The target is the TetR-like C-terminal domain-containing protein from Eubacterium ventriosum: MENIRTLSYAYINFYIEHPTYYSFMYRNTYIKIEFTMEKKEENYPPYNVFREQYGRLAEEIGISFEESLTRLTRLWALLHGLTAFLISDNVQWNNEWQLCLEKEFN

The starting design is an 81-residue minibinder: MTKEEIKAKVKELKAKLYAAFAIEDPEEKLKESKKALKELQKFLEENISEELLKDMLETEKYVFLITLMEKEVEERKAANQ

This is the structural model for those sequences.
Amino acid sequence: MENIRTLSYAYINFYIEHPTYYSFMYRNTYIKIEFTMEKKEENYPPYNVFREQYGRLAEEIGISFEESLTRLTRLWALLHGLTAFLISDNVQWNNEWQLCLEKEFN
Amino acid sequence: MTKEEIKAKVKELKAKLYAAFAIEDPEEKLKESKKALKELQKFLEENISEELLKDMLETEKYVFLITLMEKEVEERKAANQ
């Protein structure tokens, strides 16, 4: 879980620091994701890093790969949505966005 | 720069990063990896194009690998306290 938390912040902070990178990647639909616990080399490389970490977590705490996929999919939706809002000119934050993310890790 | 020169430079910068990943000393590995990654990222951002897409995607992976590398170094230091 600690690695997943650390990587989650690295993902969002990367795009905050490099918004032209984000615009290029997402505006042109170059990011491809199939939501699966199977290794797929054509999947977006950051997704595959998180998939690997959730696979290790599933073995550690004894949850099914189906449950780990559900958790991964939920986290990914949160990371994508938070990032999109944080770099958007038409969204105003009145609180610390980190609080939204920390609730996913407890 | 021509397209061929840009690709050659990216290959050179990636080779520096791979050499840094091969360093045995964890603190030196982290320092050199961060340095090499920053140089590669700067060049890719200055030359953003569809032709460099794979290298840009791989660079995001390298950010994650170095992030975990840094966490491991910090944990070793804490364990020695």

The site is mostly helical. The binder's helix 3 lies across target residues including Leu7, Phe14, Tyr21, Met25, Tyr44 and Pro45, while helix 2 and the following loop reach target His18 and Phe24. All structures and effects on binding here are computed, not measured. Each design is compared with the baseline, the best design so far, and a mutation is carried forward only if it improves on it.

Q: Does L57D reduce predicted binding to the target?

A: Yes, sharply. Binder Leu57, in helix 3, rests against target Met25, Tyr44 and Pro45, and with aspartate the complex cannot be modelled reliably. Burying a charge among these largely nonpolar groups is probably costly.

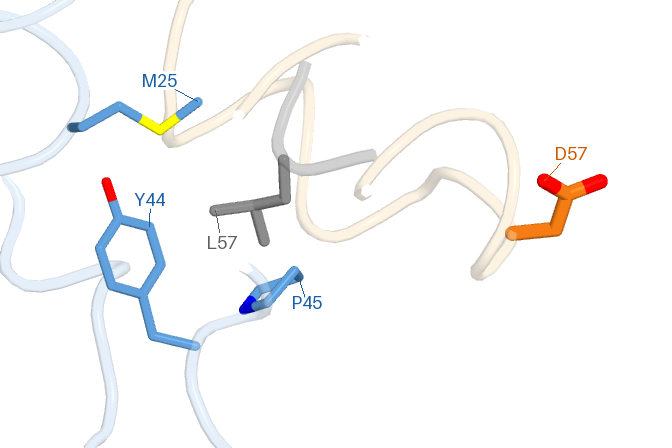
L57D laid onto the earlier design's pose, with the old side chain gray, the new one orange and target Met25, Tyr44 and Pro45 blue. Here and below, any dashes link polar atoms that lie close in one sampled model; the description keeps to bonds found in a majority of the models.

Q: Is the M56K design worth pursuing for binding?

A: No, it is predicted to bind worse. Binder Met56, in helix 3, nestles against target Tyr21, Phe24 and Met25, with a backbone hydrogen bond to Tyr21. Lysine gives no trustworthy placement. It is similarly long and flexible, but its charged tip likely suits this greasy patch poorly.

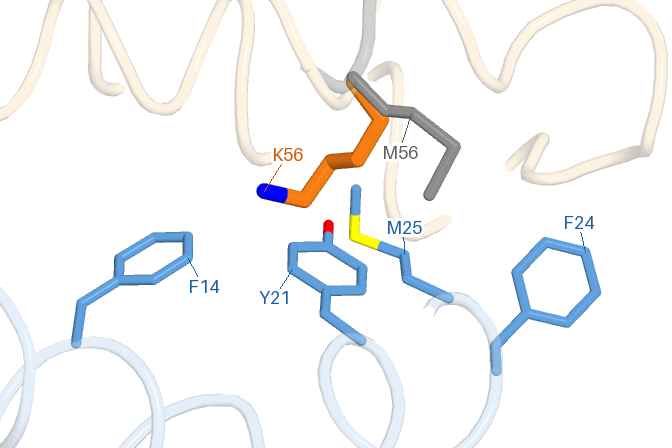
M56K with target Phe14, Tyr21, Phe24 and Met25.

Q: Is L68H predicted to be better, worse or the same as the baseline?

A: Far worse. Binder Leu68, late in helix 3, contacts target Asn3 and Leu7. The histidine design has no dependable bound structure, so a mismatch between its polar ring and target Leu7 is only an inference.

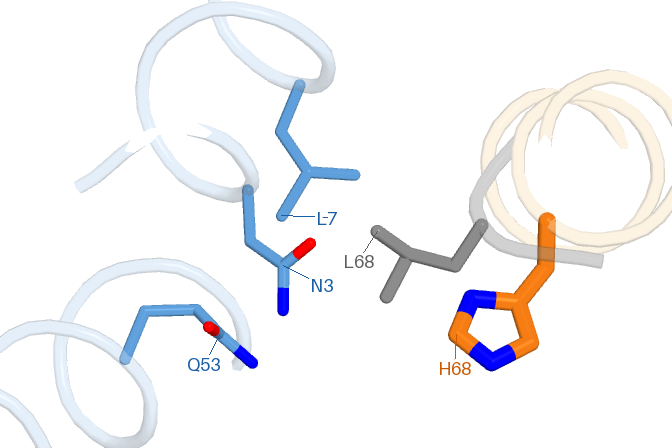
L68H with target Asn3, Leu7 and Gln53.

Q: Does Q41V raise, lower or preserve computed binding?

A: It raises it greatly, and Q41V joins the baseline. Binder Gln41, in helix 2, only grazes target Phe14 and His18, whereas valine sits against both. Binder Glu45 gains a hydrogen bond to target Thr20 and binder Lys61 reaches target Pro45, though binder Glu60 leaves target Phe14. A compact nonpolar side chain seems to fit these rings better than a flexible amide.

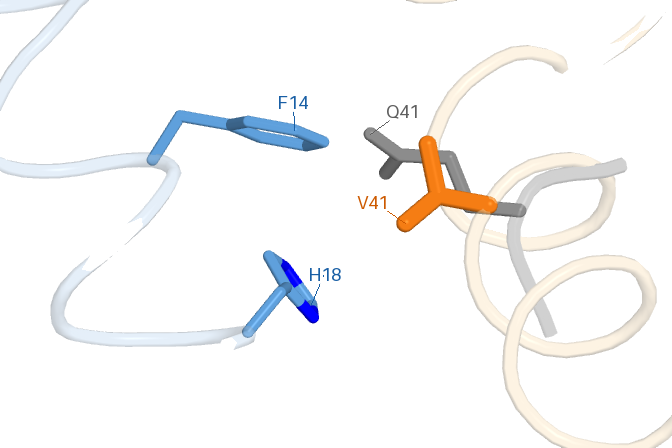
Q41V with target Phe14 and His18.

Q: Does M56W reduce modelled binding?

A: Yes, it does. Tryptophan keeps target Tyr21 and Met25, adds Phe14 and hydrogen-bonds to Tyr15, but gives up Phe24 and the backbone bond to Tyr21. Binder Leu44 and Ile48 now engage target Tyr21 as binder Glu60 leaves it, and binder Glu50 loses its hydrogen bond to target Tyr30. The bulky ring may force an unfavorable rearrangement.

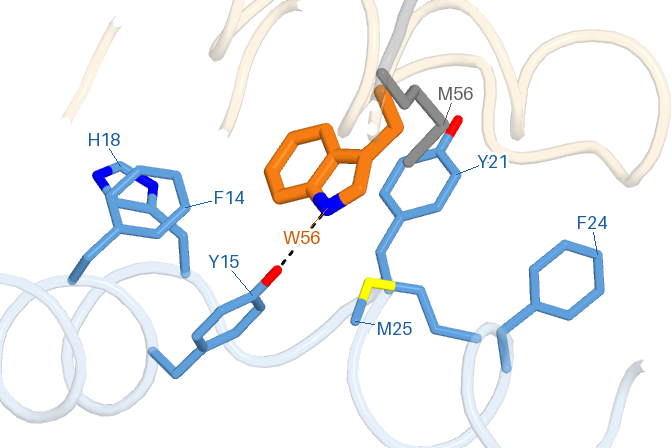
M56W with target Phe14, Tyr15, Tyr21, Phe24 and Met25.

Q: Is L53W worth pursuing?

A: Not for binding, which is predicted to be about unchanged. Binder Leu53, in helix 3, touches target Met25 and Tyr30. Tryptophan retains only Tyr30, against which binder Glu50 stops packing. Its broad ring may offset those losses.

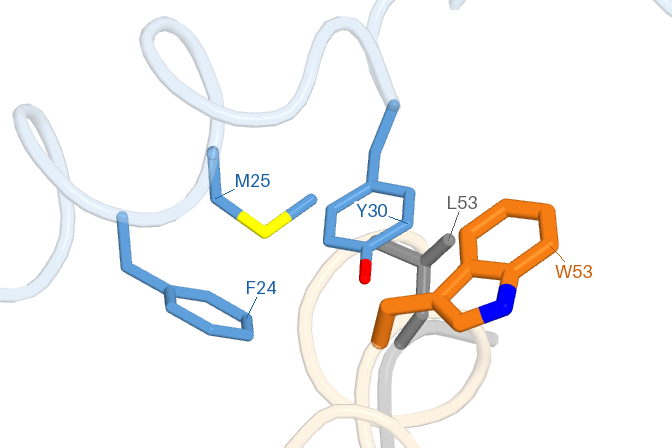
L53W with target Phe24, Met25 and Tyr30.

Q: Is L68V expected to bind better, worse or the same?

A: About the same. Leucine's contacts with target Asn3 and Leu7 shrink to a faint touch on Leu7, and binder Lys71 stops packing against target Asn3. Close packing here appears dispensable, which suggests that histidine's problem is polarity.

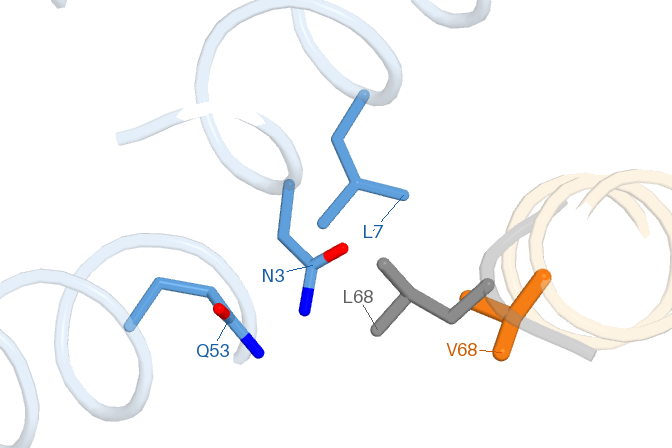
L68V with target Asn3, Leu7 and Gln53.

Q: Does I48L raise, lower or preserve predicted binding?

A: It preserves it. In the binder's loop, isoleucine and leucine both lie against target Thr20 and Phe24. This surface apparently accepts either branching pattern.

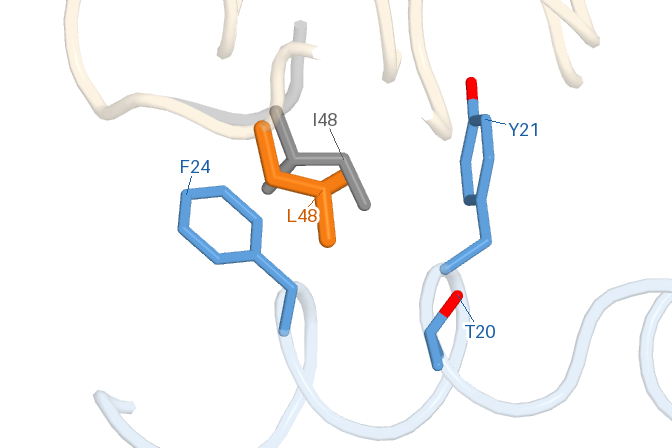
I48L with target Thr20, Tyr21 and Phe24.

Q: Does L68F reduce computed binding?

A: No, it holds. Phenylalanine meets target Asn3 and Leu7 as leucine does. Binder Glu45 loses its hydrogen bond to target Thr20, and binder Lys71 its packing against target Asn3 and Thr6, at no evident cost. Position 68 seems to tolerate nonpolar side chains of several sizes.

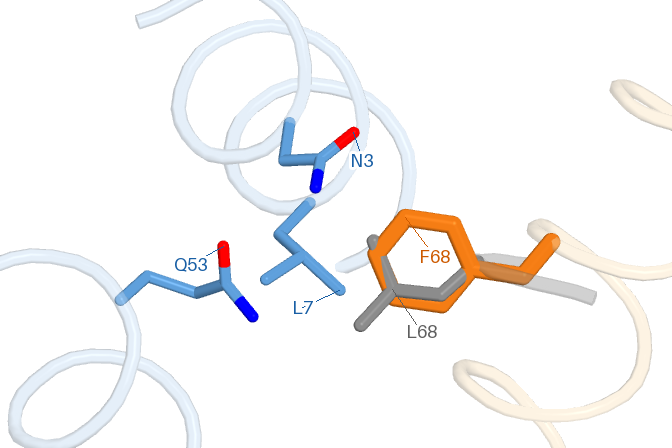
L68F with target Asn3, Leu7 and Gln53.

Q: Is the E45R design worth pursuing for binding?

A: No, it is expected to bind far worse. Binder Glu45, in helix 2, leans on target His18 and hydrogen-bonds to it and to Thr20. With arginine, the binder's placement is uncertain. Replacing a negative hydrogen-bond acceptor with a longer, positive donor plausibly disrupts this polar cluster.

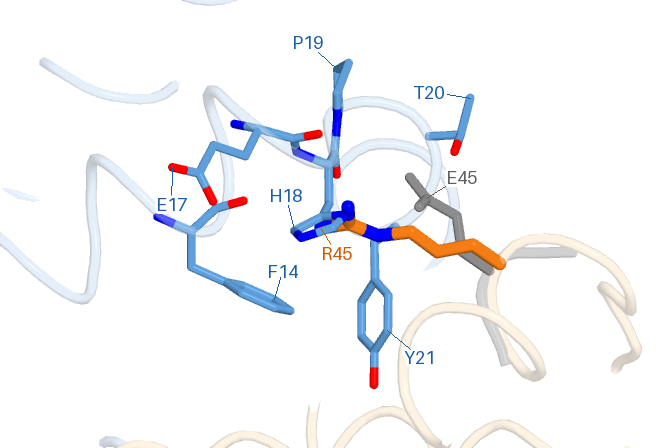
E45R laid onto the earlier design's pose, with target Glu17, His18, Thr20 and Tyr21.

Q: Is L57A predicted to be better, worse or the same as the baseline?

A: Better, so L57A is kept alongside Q41V. Alanine gives up target Met25 but still touches Tyr44 and Pro45. Binder Lys61 and Leu65 now reach target Val49, while binder Glu60 stops packing against target Tyr44. A small, uncharged side chain may let helix 3 settle closer.

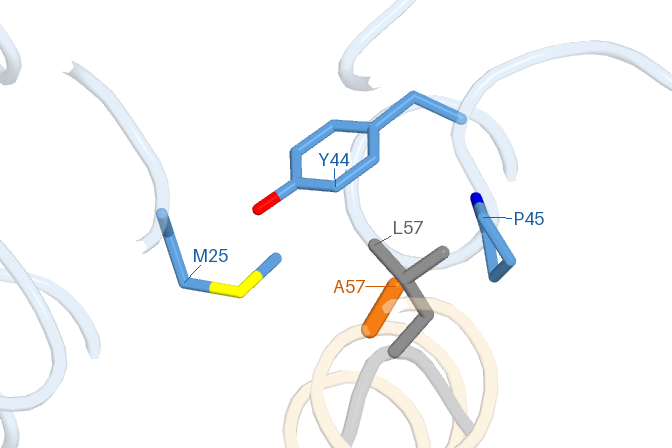
L57A with target Met25, Tyr44 and Pro45.

Q: Does A57F raise, lower or preserve modelled binding?

A: It lowers it. Phenylalanine adds target Met25, Tyr30 and Ile31 to alanine's partners, but binder Lys61 and Leu65 lose target Val49, and binder Glu60 shifts its packing from target Tyr15 to Tyr44. The ring may prop the helix up, outweighing its local gains.

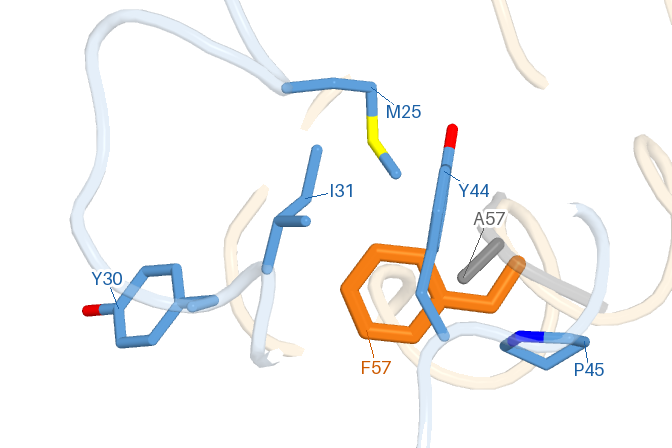
A57F with target Met25, Tyr30, Ile31, Tyr44 and Pro45.

Q: Does A57W reduce predicted binding?

A: Yes, it reduces it. Tryptophan reaches target Met25 as well as Tyr44 and Pro45, and binder Glu60 trades packing against target Pro46 for Tyr44. Binder Lys61 and Leu65 again lose target Val49, supporting the idea that bulk here unseats the helix.

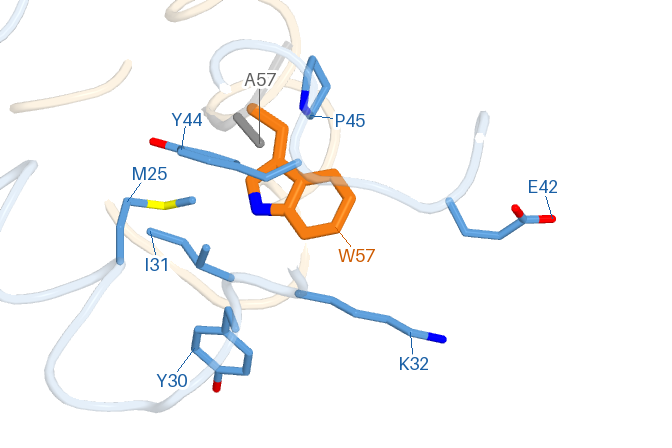
A57W with target Met25, Tyr30, Ile31, Tyr44 and Pro45.

Q: Is S49D worth pursuing?

A: Not for binding, which is computed to stay about level. Serine and aspartate at this binder loop position both merely brush target Phe24, so the charge probably remains in water. Binder Glu50 loses its packing against target Tyr30 without apparent penalty.

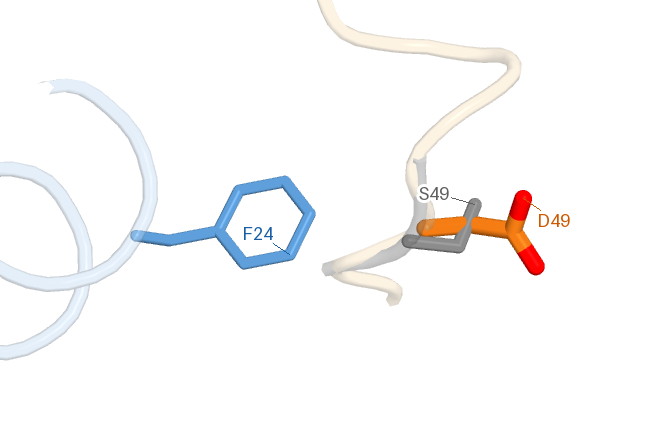
S49D with target Phe24.

Q: Is L44V expected to bind better, worse or the same?

A: About the same. Binder Leu44, in helix 2, hardly reaches target Tyr21, whereas valine rests against it, as binder Glu45 now does. Binder Leu53 meanwhile loses target Met25, so gains and losses may cancel.

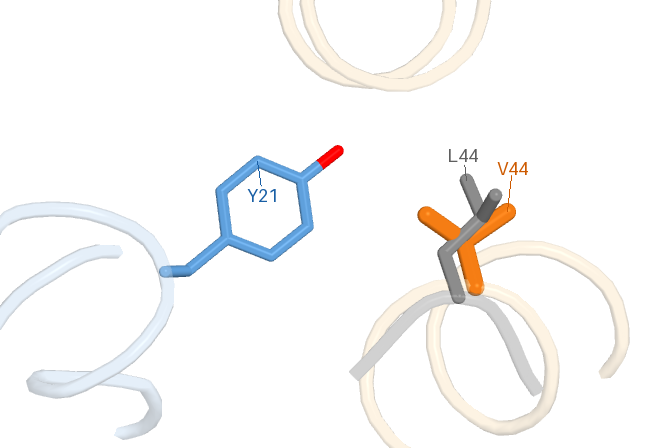
L44V with target Tyr21.

Q: Does F64R raise, lower or preserve computed binding?

A: It lowers it severely. Binder Phe64, in helix 3, fills a pocket of target Leu7, Ala10, Tyr11, Pro46, Val49 and Phe50. Arginine yields no reliable complex, probably because this hydrophobic lining cannot compensate for a buried charge.

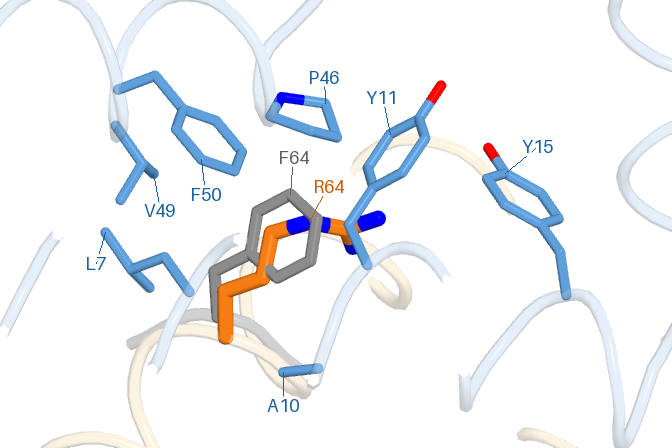
F64R with target Leu7, Ala10, Tyr11, Pro46, Val49 and Phe50.

Q: Does F64L reduce predicted binding?

A: No, it increases it, and F64L enters the baseline. Leucine keeps the pocket's contacts except target Ala10, and binder Glu50 stops packing against target Tyr30. The contacts do not explain the gain, though a smaller, more flexible hydrophobe may fit with less strain.

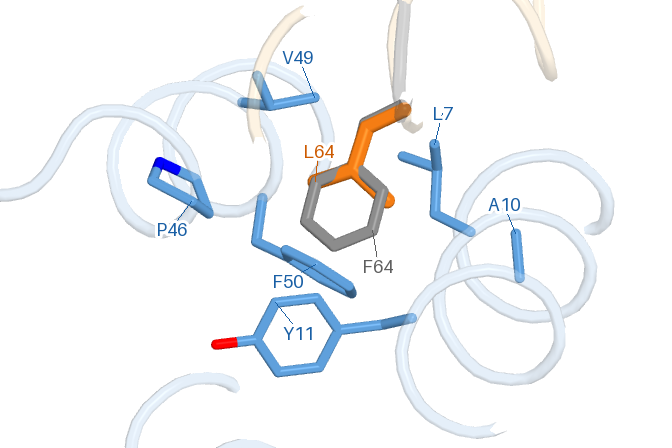
F64L with target Leu7, Ala10, Tyr11, Pro46, Val49 and Phe50.

Q: Is E45R worth pursuing on the present baseline?

A: No, it is predicted to bind worse. Arginine hydrogen-bonds to target His18 but lacks glutamate's packing there and its bond to Thr20, while binder Glu60 regains packing against target Tyr44. Since L68F loses the Thr20 bond harmlessly, charge or fit beside target His18 is the likelier cause.

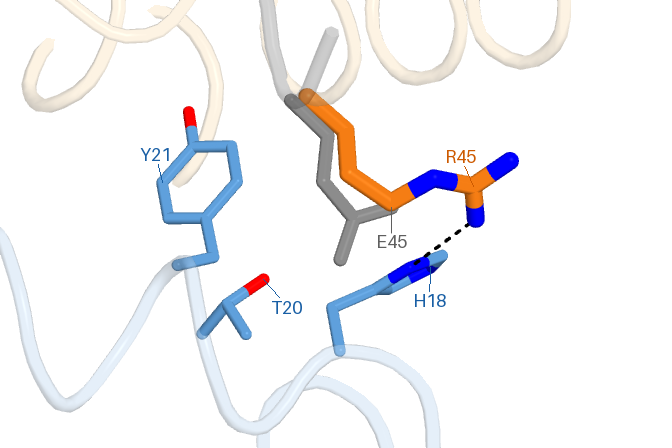
E45R with target His18, Thr20 and Tyr21.

The best design overall carries Q41V, L57A and F64L. Its interface is confidently modelled, and it is predicted to bind far better than the start.

Its sequence is: MTKEEIKAKVKELKAKLYAAFAIEDPEEKLKESKKALKELVKFLEENISEELLKDMAETEKYVLLITLMEKEVEERKAANQ

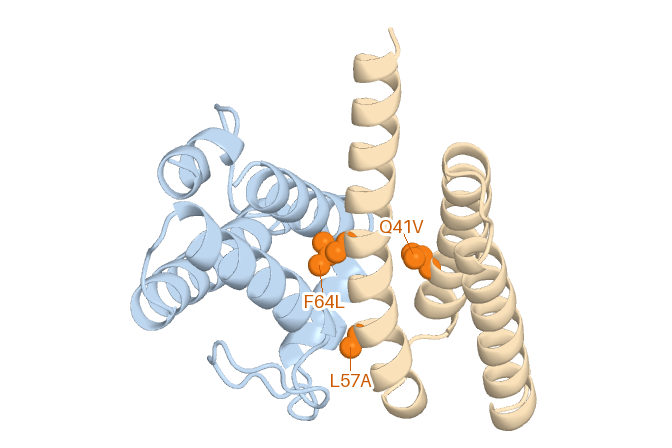
The whole final complex, with the target pale blue, the binder pale orange and side chains that differ from the start as orange spheres.

The predictions favor a binder whose helix 3 presents modestly sized nonpolar side chains: leucine at 64 in the pocket around target Leu7, Tyr11 and Phe50, alanine at 57 against target Tyr44 and Pro45, and methionine at 56 against target Tyr21, Phe24 and Met25. Binder Glu60 hydrogen-bonds to target Tyr15 and Tyr44, though no mutation tests it. On helix 2, they favor valine at 41 against target Phe14 and His18, and glutamate at 45 beside target His18 and Thr20.

Binder positions 44, 48, 49 and 53 tolerate the substitutions tried, and 68 accepts leucine, valine or phenylalanine. The predictions disfavor charge at 56, 57 or 64, histidine at 68, arginine at 45, and large aromatic rings at 56 or 57, even where those rings touch more of the target.